# Fitting a minibinder to quercetin 2,3-dioxygenase

How does a small helical protein grip a surface that mixes oily side chains, exposed backbone and negative charge? This site on quercetin 2,3-dioxygenase offers all three. Burying nonpolar groups can repay the cost of association, but polar groups that lose their water need new partners.

The target sequence is: MSIEIIPSDQRGVTQLDWLESKHSFSFGDYYDPKQIHFGSLRVLNEDRIHPGGGFGMHPHANMEIVTLVFQGRLEHKDSIGNHGVIEAGDVQRMSAGSGLVHSEYNCSKMEGVHLLQVWIEPREKDIAPSYEQKKGILKSNKNQIVPIVSGAKEKNTIYIHQNSIFSFALLDPGISVSYEAFKKENGTFIFVVGGEINFNDIGLRNGDAAKVIGRQSIKLTAKKFSSCLLIEVPMR

The starting binder, a 70-residue design that engages it through two helices, is: DLEMFRESFGQQLKAMKKQSEKVKKQYKKGLSKEKFKERLRDVKKFYLDRMADVIEFFFGIPVDFSFLLN

A model of the two together, with the target as the first chain:
């Protein structure tokens, strides 16, 4: 099927005292054989982390990990000496490469964190671990689809070690934008972060998603103020 | 690196203990027995999977701690 709608309520759920996490792909206790990956897209988790909560030091290898923060702040520390804070509107790419251990904490005593964490299979194994972060990139433009992460080293984007493009849209009510994959062998995963959007005349609300194969036209029309993420990946 | 392993594994174990104690306190304050068992299992599963991942990362040995969830 070249277009597939993924309702929010089909997502896996992890619930802890400090964490509410929803999984678009099989992760942890959640297993759906139809939702293992989408091309090089392996994980898309929507997390809400309560004050003082977080993930203690844990390892990754051979994965491109993109964190997008929409509310609150997330503190990052890692085994190569980096220490930073990802604030609302910011995006971080962490390349685990040959191996990286990191922690991620909500450093606030009063505010929750709302974020997406996306795992992308890299095009090359065992690269040197690294990371890159840009402040405010999610808030930079309205009423258009803006590239924010790219494997092509484009201006004003975060680099990623895969032939992938992340784009973000903030849309006022009634605004329509269109997207078409850059490569016919790619797929595009569309995730509604907030609001309500018609995707080719199909209503999608926050947490709903769509999978599109190839260069099919994607038309997004905001029914109210809305935000969405488009992740274009190679399917092979 | 043995030091990084100890830190990573230790943080997961400490967090599991802390979160398990919070669930036990909820039970003492009136959480149902069914919800207590469910939440405690969720906590253990989350951190045991993380500890298994740490062992596999540092030693290359896949580990399954599911027997500890009963």
């Amino acid at each position: 099927m070249s277009i597939e709608i993924i309702p929010s309520d089909q997502r896996g759920v992890t619930q802890l005292d400090w964490l509410e996490s929803k999984h678009s792909f099989s992760f942890g206790d959640y297993y759906d054989p139809k939702q293992i990956h989408f091309g090089s897209l392996r994980v898309l988790n929507e997390d809400r982390i309560h004050p003082g909560g977080g993930f203690g030091m844990h390892p990754h290898a051979n994965m491109e990990i993109v964190t997008l923060v929409f509310q609150g702040r997330l503190e990052h520390k890692d085994s190569i000496g980096n220490h930073g804070v990802i604030e609302a509107g910011d995006v971080q790419r962490m390349s685990a490469g040959s191996g990286l251990v990191h922690s991620e904490y909500n450093c606030s005593k009063m505010e929750g964190v709302h974020l997406l964490q996306v795992w992308i299979e890299p095009r090359e194994k065992d690269i040197a671990p690294s990371y890159e972060q840009k402040k405010g990139i999610l808030k930079s433009n309205k009423n258009q689809i803006v590239p924010i992460v790219s494997g092509a080293k484009e201006k004003n984007t975060i680099y990623i070690h895969q032939n992938s493009i992340f784009s973000f849209a903030l849309l006022d009510p009634g605004i329509s934008v269109s997207y078409e994959a850059f490569k016919k062998e790619n797929g595009t995963f569309i995730f509604v972060v907030g609001g309500e959007i018609n995707f080719n005349d199909i209503g999608l609300r926050n947490g709903d998603a769509a999978k599109v194969i190839g260069r099919q036209s994607i038309k997004l029309t905001a029914k109210k103020f809305s935000s969405c993420l488009l992740i274009e990946v190679p399917m092979r | 690196d043995l030091e990084m392993f100890r830190e990573s594994f230790g943080q997961q174990l400490k967090a599991m203990k802390k979160q398990s104690e919070k669930v036990k306190k909820q039970y003492k304050k009136g959480l149902s027995k069914e919800k207590f068992k469910e939440r405690l299992r969720d906590v253990k599963k989350f951190y045991l999977d993380r500890m298994a991942d740490v062992i596999e990362f540092f030693f290359g040995i896949p580990v399954d701690f599911s027997f500890l969830l009963n």

All structures and outcomes here are computed, with effects on binding inferred from how the modelled interfaces are rated and never measured. Each trial mutates the binder and is compared with the template, the best design so far.

## Phe46Ile

Can isoleucine stand in for phenylalanine in helix 2? The calculation strongly disfavors Phe46Ile. The original ring nestles against the target's Thr14, Leu16, Trp18, Leu19 and Phe55, while the variant finds no reliable binding pose. Isoleucine is also hydrophobic, but its shorter, branched shape probably cannot fill the same space.

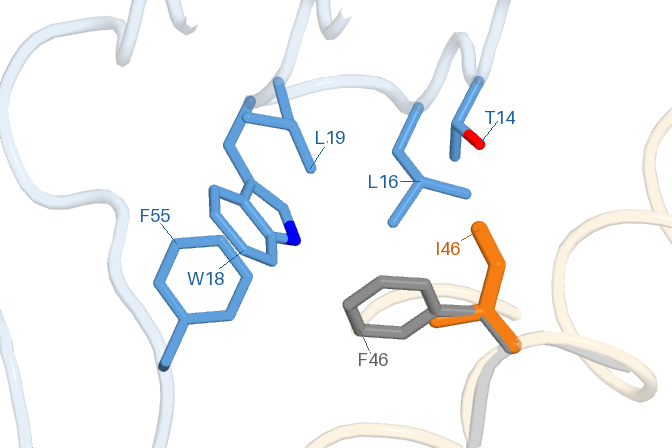
Phe46Ile, overlaid on the earlier pose near target Thr14, Leu16, Trp18, Leu19 and Phe55, with the old side chain gray, the new one orange and target residues blue. Dashes in these pictures mark polar contacts in a single prediction; only those that persist from model to model count as bonds in the text.

## Ser8Met

What happens when a small side chain in helix 1 grows? Ser8Met is expected to be a much weaker binder. Serine touches the target's Met57, and methionine also reaches His58, Pro59 and Val101. However, the binder's Met4 loses target Ser79 and Val101, and its Gln11 stops packing against Met57. The added bulk may displace its neighbors.

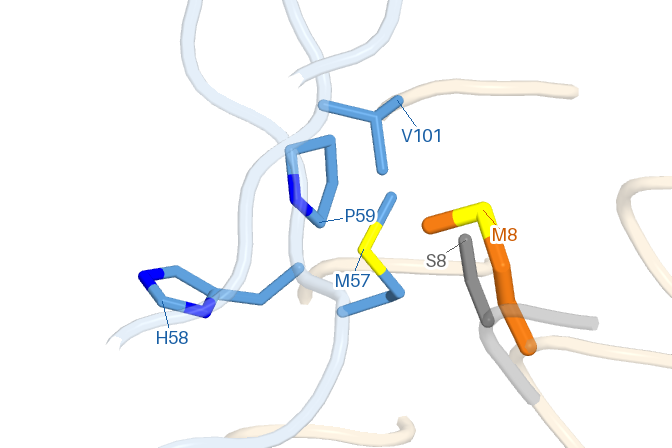
Ser8Met with target Met57, His58, Pro59 and Val101.

## Phe57Leu

Will leucine serve at position 57 of helix 2? Phe57Leu is expected to reduce affinity sharply. Phenylalanine lies against the target's Pro59 and Gly99, and with leucine no dependable pose emerges. A flat ring suits proline and glycine surfaces, which leucine may cover poorly.

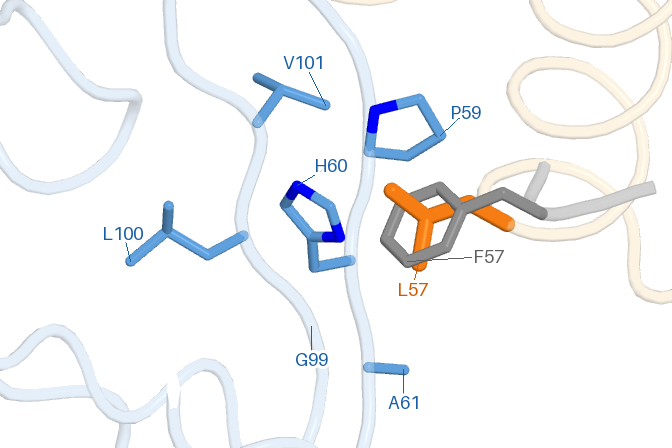
Phe57Leu beside target Pro59, His60, Ala61, Gly99, Leu100 and Val101.

## Gln19His

Does a polar ring change matters at position 19 of helix 1? Gln19His leaves predicted affinity about the same, so the template stays. Histidine keeps glutamine's contact with target Trp18 and adds a hydrogen bond to Asp17. That bond may merely replace one with water.

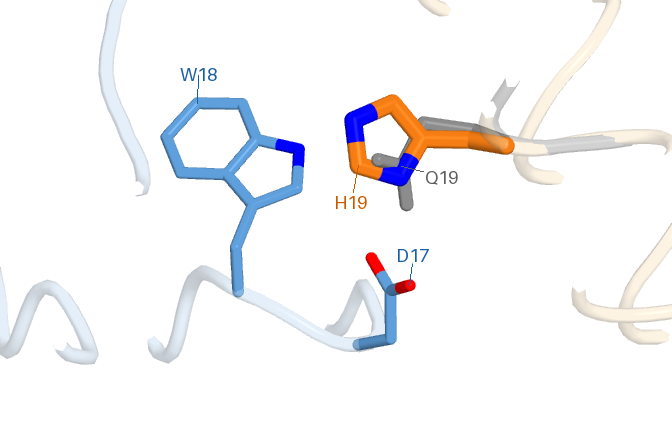
Gln19His with target Asp17 and Trp18.

## Arg39Lys

Can swapping one positive residue for another in helix 2 matter? Arg39Lys is favored by the calculation and becomes the template. Arginine has no persistent target partner, whereas lysine forms a salt bridge with target Asp17. The binder's Gln26 also gains a hydrogen bond to Asp17, and its Lys22 gives up its bridge there. With charge unchanged, the advantage plausibly comes from a better arrangement around this carboxylate.

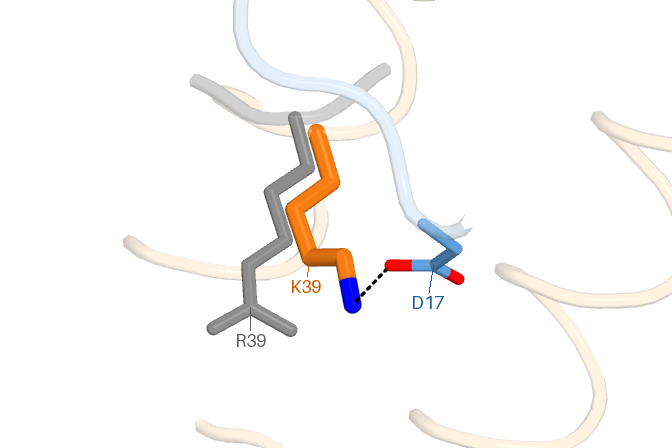
Arg39Lys and target Asp17.

## Glu56Lys

What does reversing a charge in helix 2 do? The calculation heavily disfavors Glu56Lys. Glutamate makes no lasting target contact. Lysine pairs with target Asp126, but the binder sits in a different pose, so this salt bridge cannot be read as an addition to the existing interface.

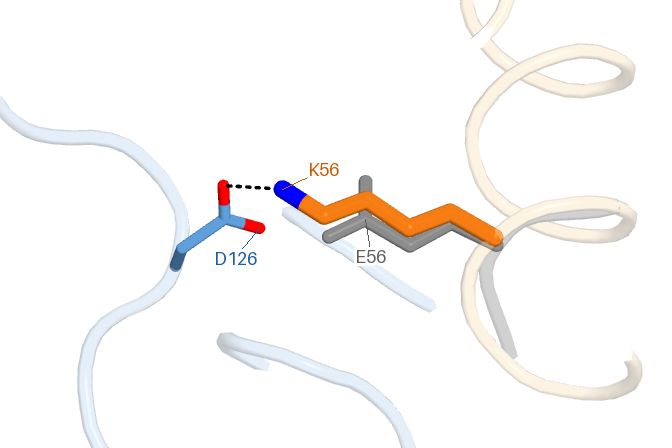
Glu56Lys and target Asp126, with the old binder overlaid on the new pose.

## Gln12Phe

How does an aromatic ring fare at position 12 of helix 1? Gln12Phe is expected to bind far more weakly. Glutamine hydrogen-bonds to the backbone of target Gly56 and Met57, which phenylalanine's side chain cannot do. The ring rests on target His58, and the binder's Ser8 picks up a bond to the Met57 backbone, but these apparently fail to compensate.

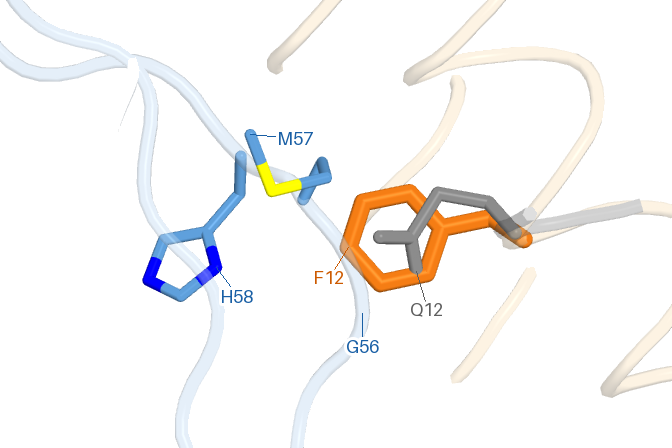
Gln12Phe with target Gly56, Met57 and His58.

## Gln26Glu

What if an amide in helix 1 becomes an acid? Gln26Glu is expected to reduce affinity. Position 26 loses its hydrogen bond to target Asp17, and the binder's Lys39 loses its salt bridge too. Binder Lys22 returns to Asp17 and Phe57 gains target Val101, yet repulsion between the carboxylates probably outweighs both.

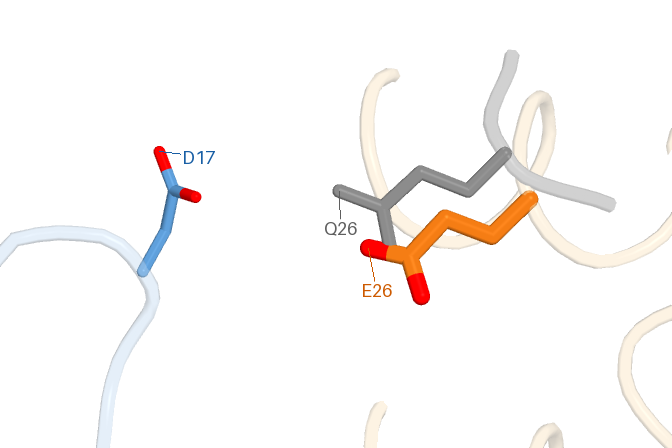
Gln26Glu and target Asp17.

## Ser8Val

How about a compact hydrophobic residue at position 8? The calculation rates Ser8Val about level with the template, and it is not carried forward. Valine keeps target Met57 and adds Val101, while binder Val54 meets target Pro59. Binder Gln12, though, loses its bond to the target's Gly56 backbone, so gains and losses may cancel.

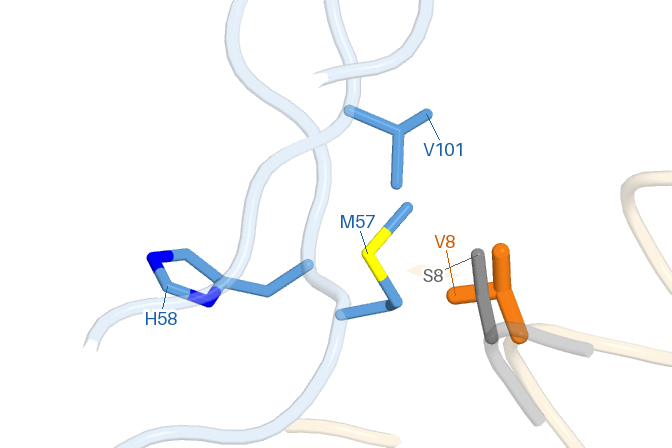
Ser8Val near target Met57, His58 and Val101.

## Met4Trp

What does tryptophan do near the start of helix 1? Met4Trp is expected to enhance affinity and joins Lys39 in the template. The indole retains methionine's contacts with target Ser79 and Val101 and extends to Met57, which binder Ser8 largely releases. Binder Gln11 now packs against target Gly56, and Phe57 trades target Gly99 for His60 and Ala61. The broad ring seems to cover this patch more fully.

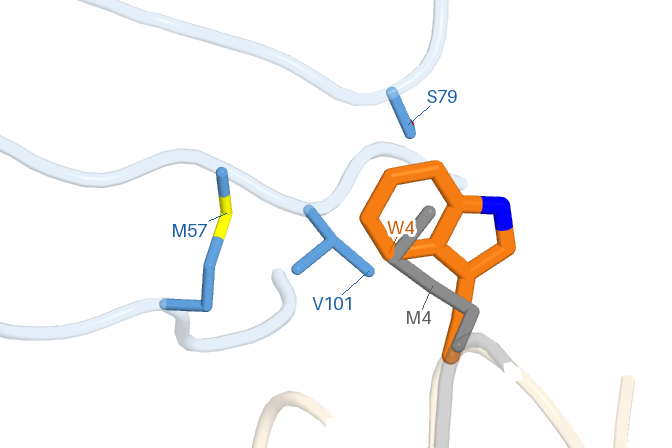
Met4Trp with target Met57, Ser79 and Val101.

## Phe46Glu

Can position 46 take a charge? Phe46Glu is strongly disfavored by the calculation. The ring that fits among target Thr14, Leu16, Trp18, Leu19 and Phe55 is gone, and the model cannot settle on a trustworthy complex. Burying a carboxylate would be costly, and the isoleucine result suggests that shape matters as well.

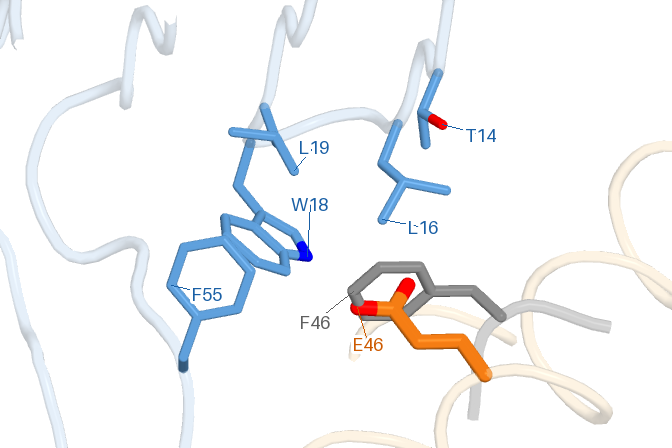
Phe46Glu among target Thr14, Leu16, Trp18, Leu19 and Phe55.

## Arg50Gln

Would a neutral polar residue do at position 50 of helix 2? Arg50Gln is expected to be a far weaker binder. In the template, arginine both lies against target His58 and hydrogen-bonds to it. Glutamine yields no convincing pose, perhaps because it lacks arginine's reach or charge.

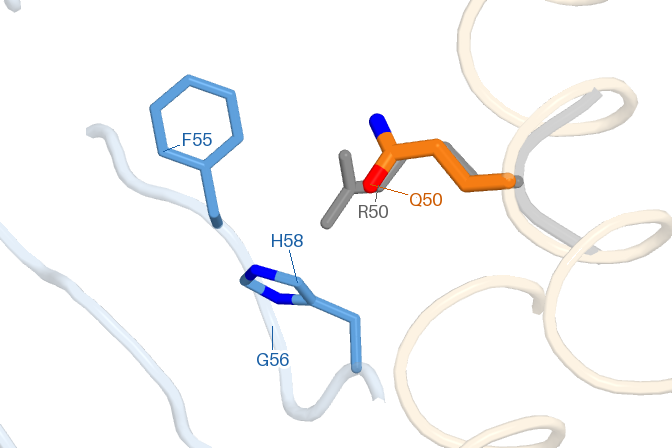
Arg50Gln, overlaid on the earlier pose near target Phe55, Gly56 and His58.

## Ser8Val alongside Trp4

Does valine behave the same way in the current template? This time Ser8Val is expected to reduce affinity greatly. Serine only grazes the target, whereas valine presses on Met57 and Val101. Binder Val54 gains target Pro59 and Phe57 regains Gly99, but binder Glu7, Gln11 and Phe57 lose their packing against target Met57, Gly56 and His60, respectively. Since Trp4 also uses Met57 and Val101, crowding could explain why a formerly neutral mutation now hurts.

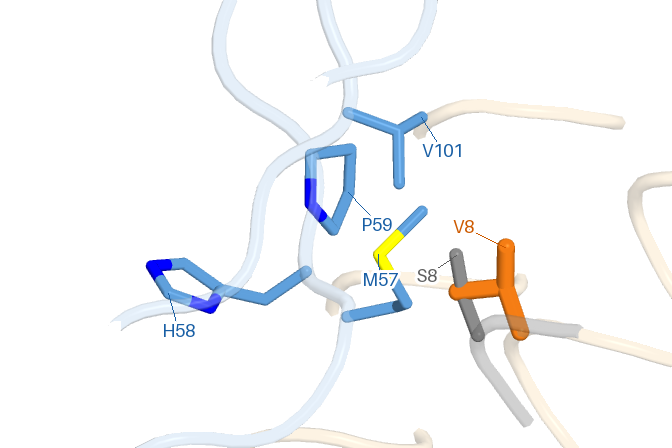
Ser8Val near target Met57, His58, Pro59 and Val101.

## Trp4Glu

How does an acid compare with tryptophan at position 4? The calculation disfavors Trp4Glu. Glutamate leaves target Met57 and scarcely reaches Ser79 and Val101. Binder Phe57 slips from target His60 back to Gly99, while Gln11 and Phe58 lose target Gly56 and Pro59, respectively. A smaller, charged group appears ill suited to this mostly nonpolar patch.

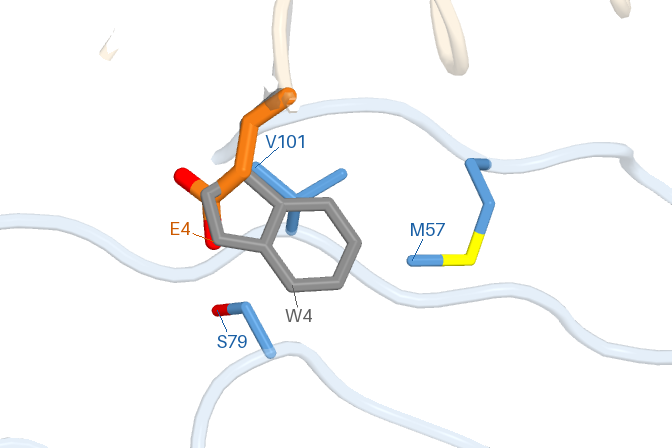
Trp4Glu with target Met57, Ser79 and Val101.

## Arg50His

Can histidine take over from arginine? Arg50His is expected to bind much more weakly. Arginine's packing and hydrogen bond with target His58 give way to an uncertain pose. Like glutamine, histidine is shorter and mostly uncharged, so length and charge cannot be separated as causes.

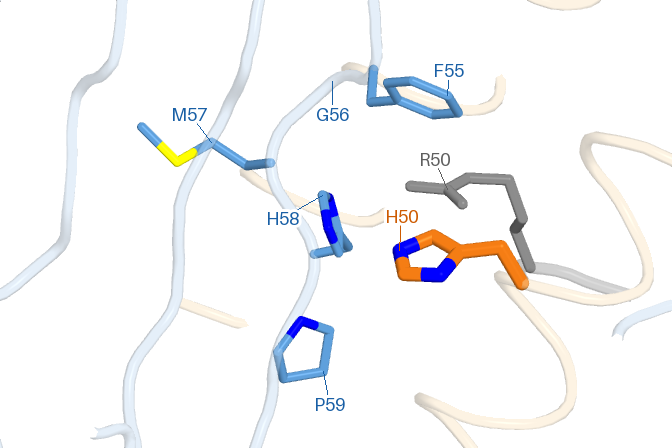
Arg50His, overlaid on the earlier pose near target Phe55, Gly56, Met57, His58 and Pro59.

## The resulting design

The best design, Met4Trp/Arg39Lys, has a confidently modelled interface and is expected to be a much stronger binder than the start.

Its sequence is: DLEWFRESFGQQLKAMKKQSEKVKKQYKKGLSKEKFKEKLRDVKKFYLDRMADVIEFFFGIPVDFSFLLN

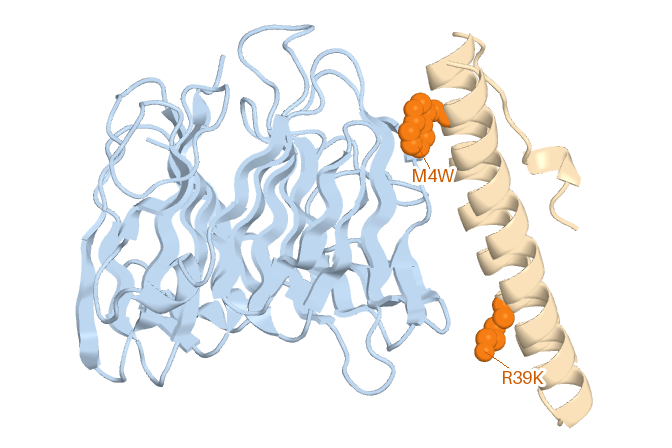
The whole final complex, with the target pale blue, the binder pale orange and the side chains that differ from the start as orange spheres.

## What this target asks of a binder

The predictions favor aromatic rings at three binder positions: Phe46 in the target's cluster around Trp18 and Phe55, Phe57 over target Pro59, and Trp4 across target Met57, Ser79 and Val101. They also favor well-placed polar groups, with binder Gln12 at the target's Gly56 and Met57 backbone, Arg50 at target His58, and Lys39 and Gln26 at target Asp17. Position 19 accepts glutamine or histidine.

The calculations argue against smaller replacements for Phe46, Phe57 or Arg50, acids at binder positions 4, 26 or 46, phenylalanine at 12 and lysine at 56. Position 8 is best kept small, especially beside Trp4, where extra contacts seem to come at its neighbors' expense.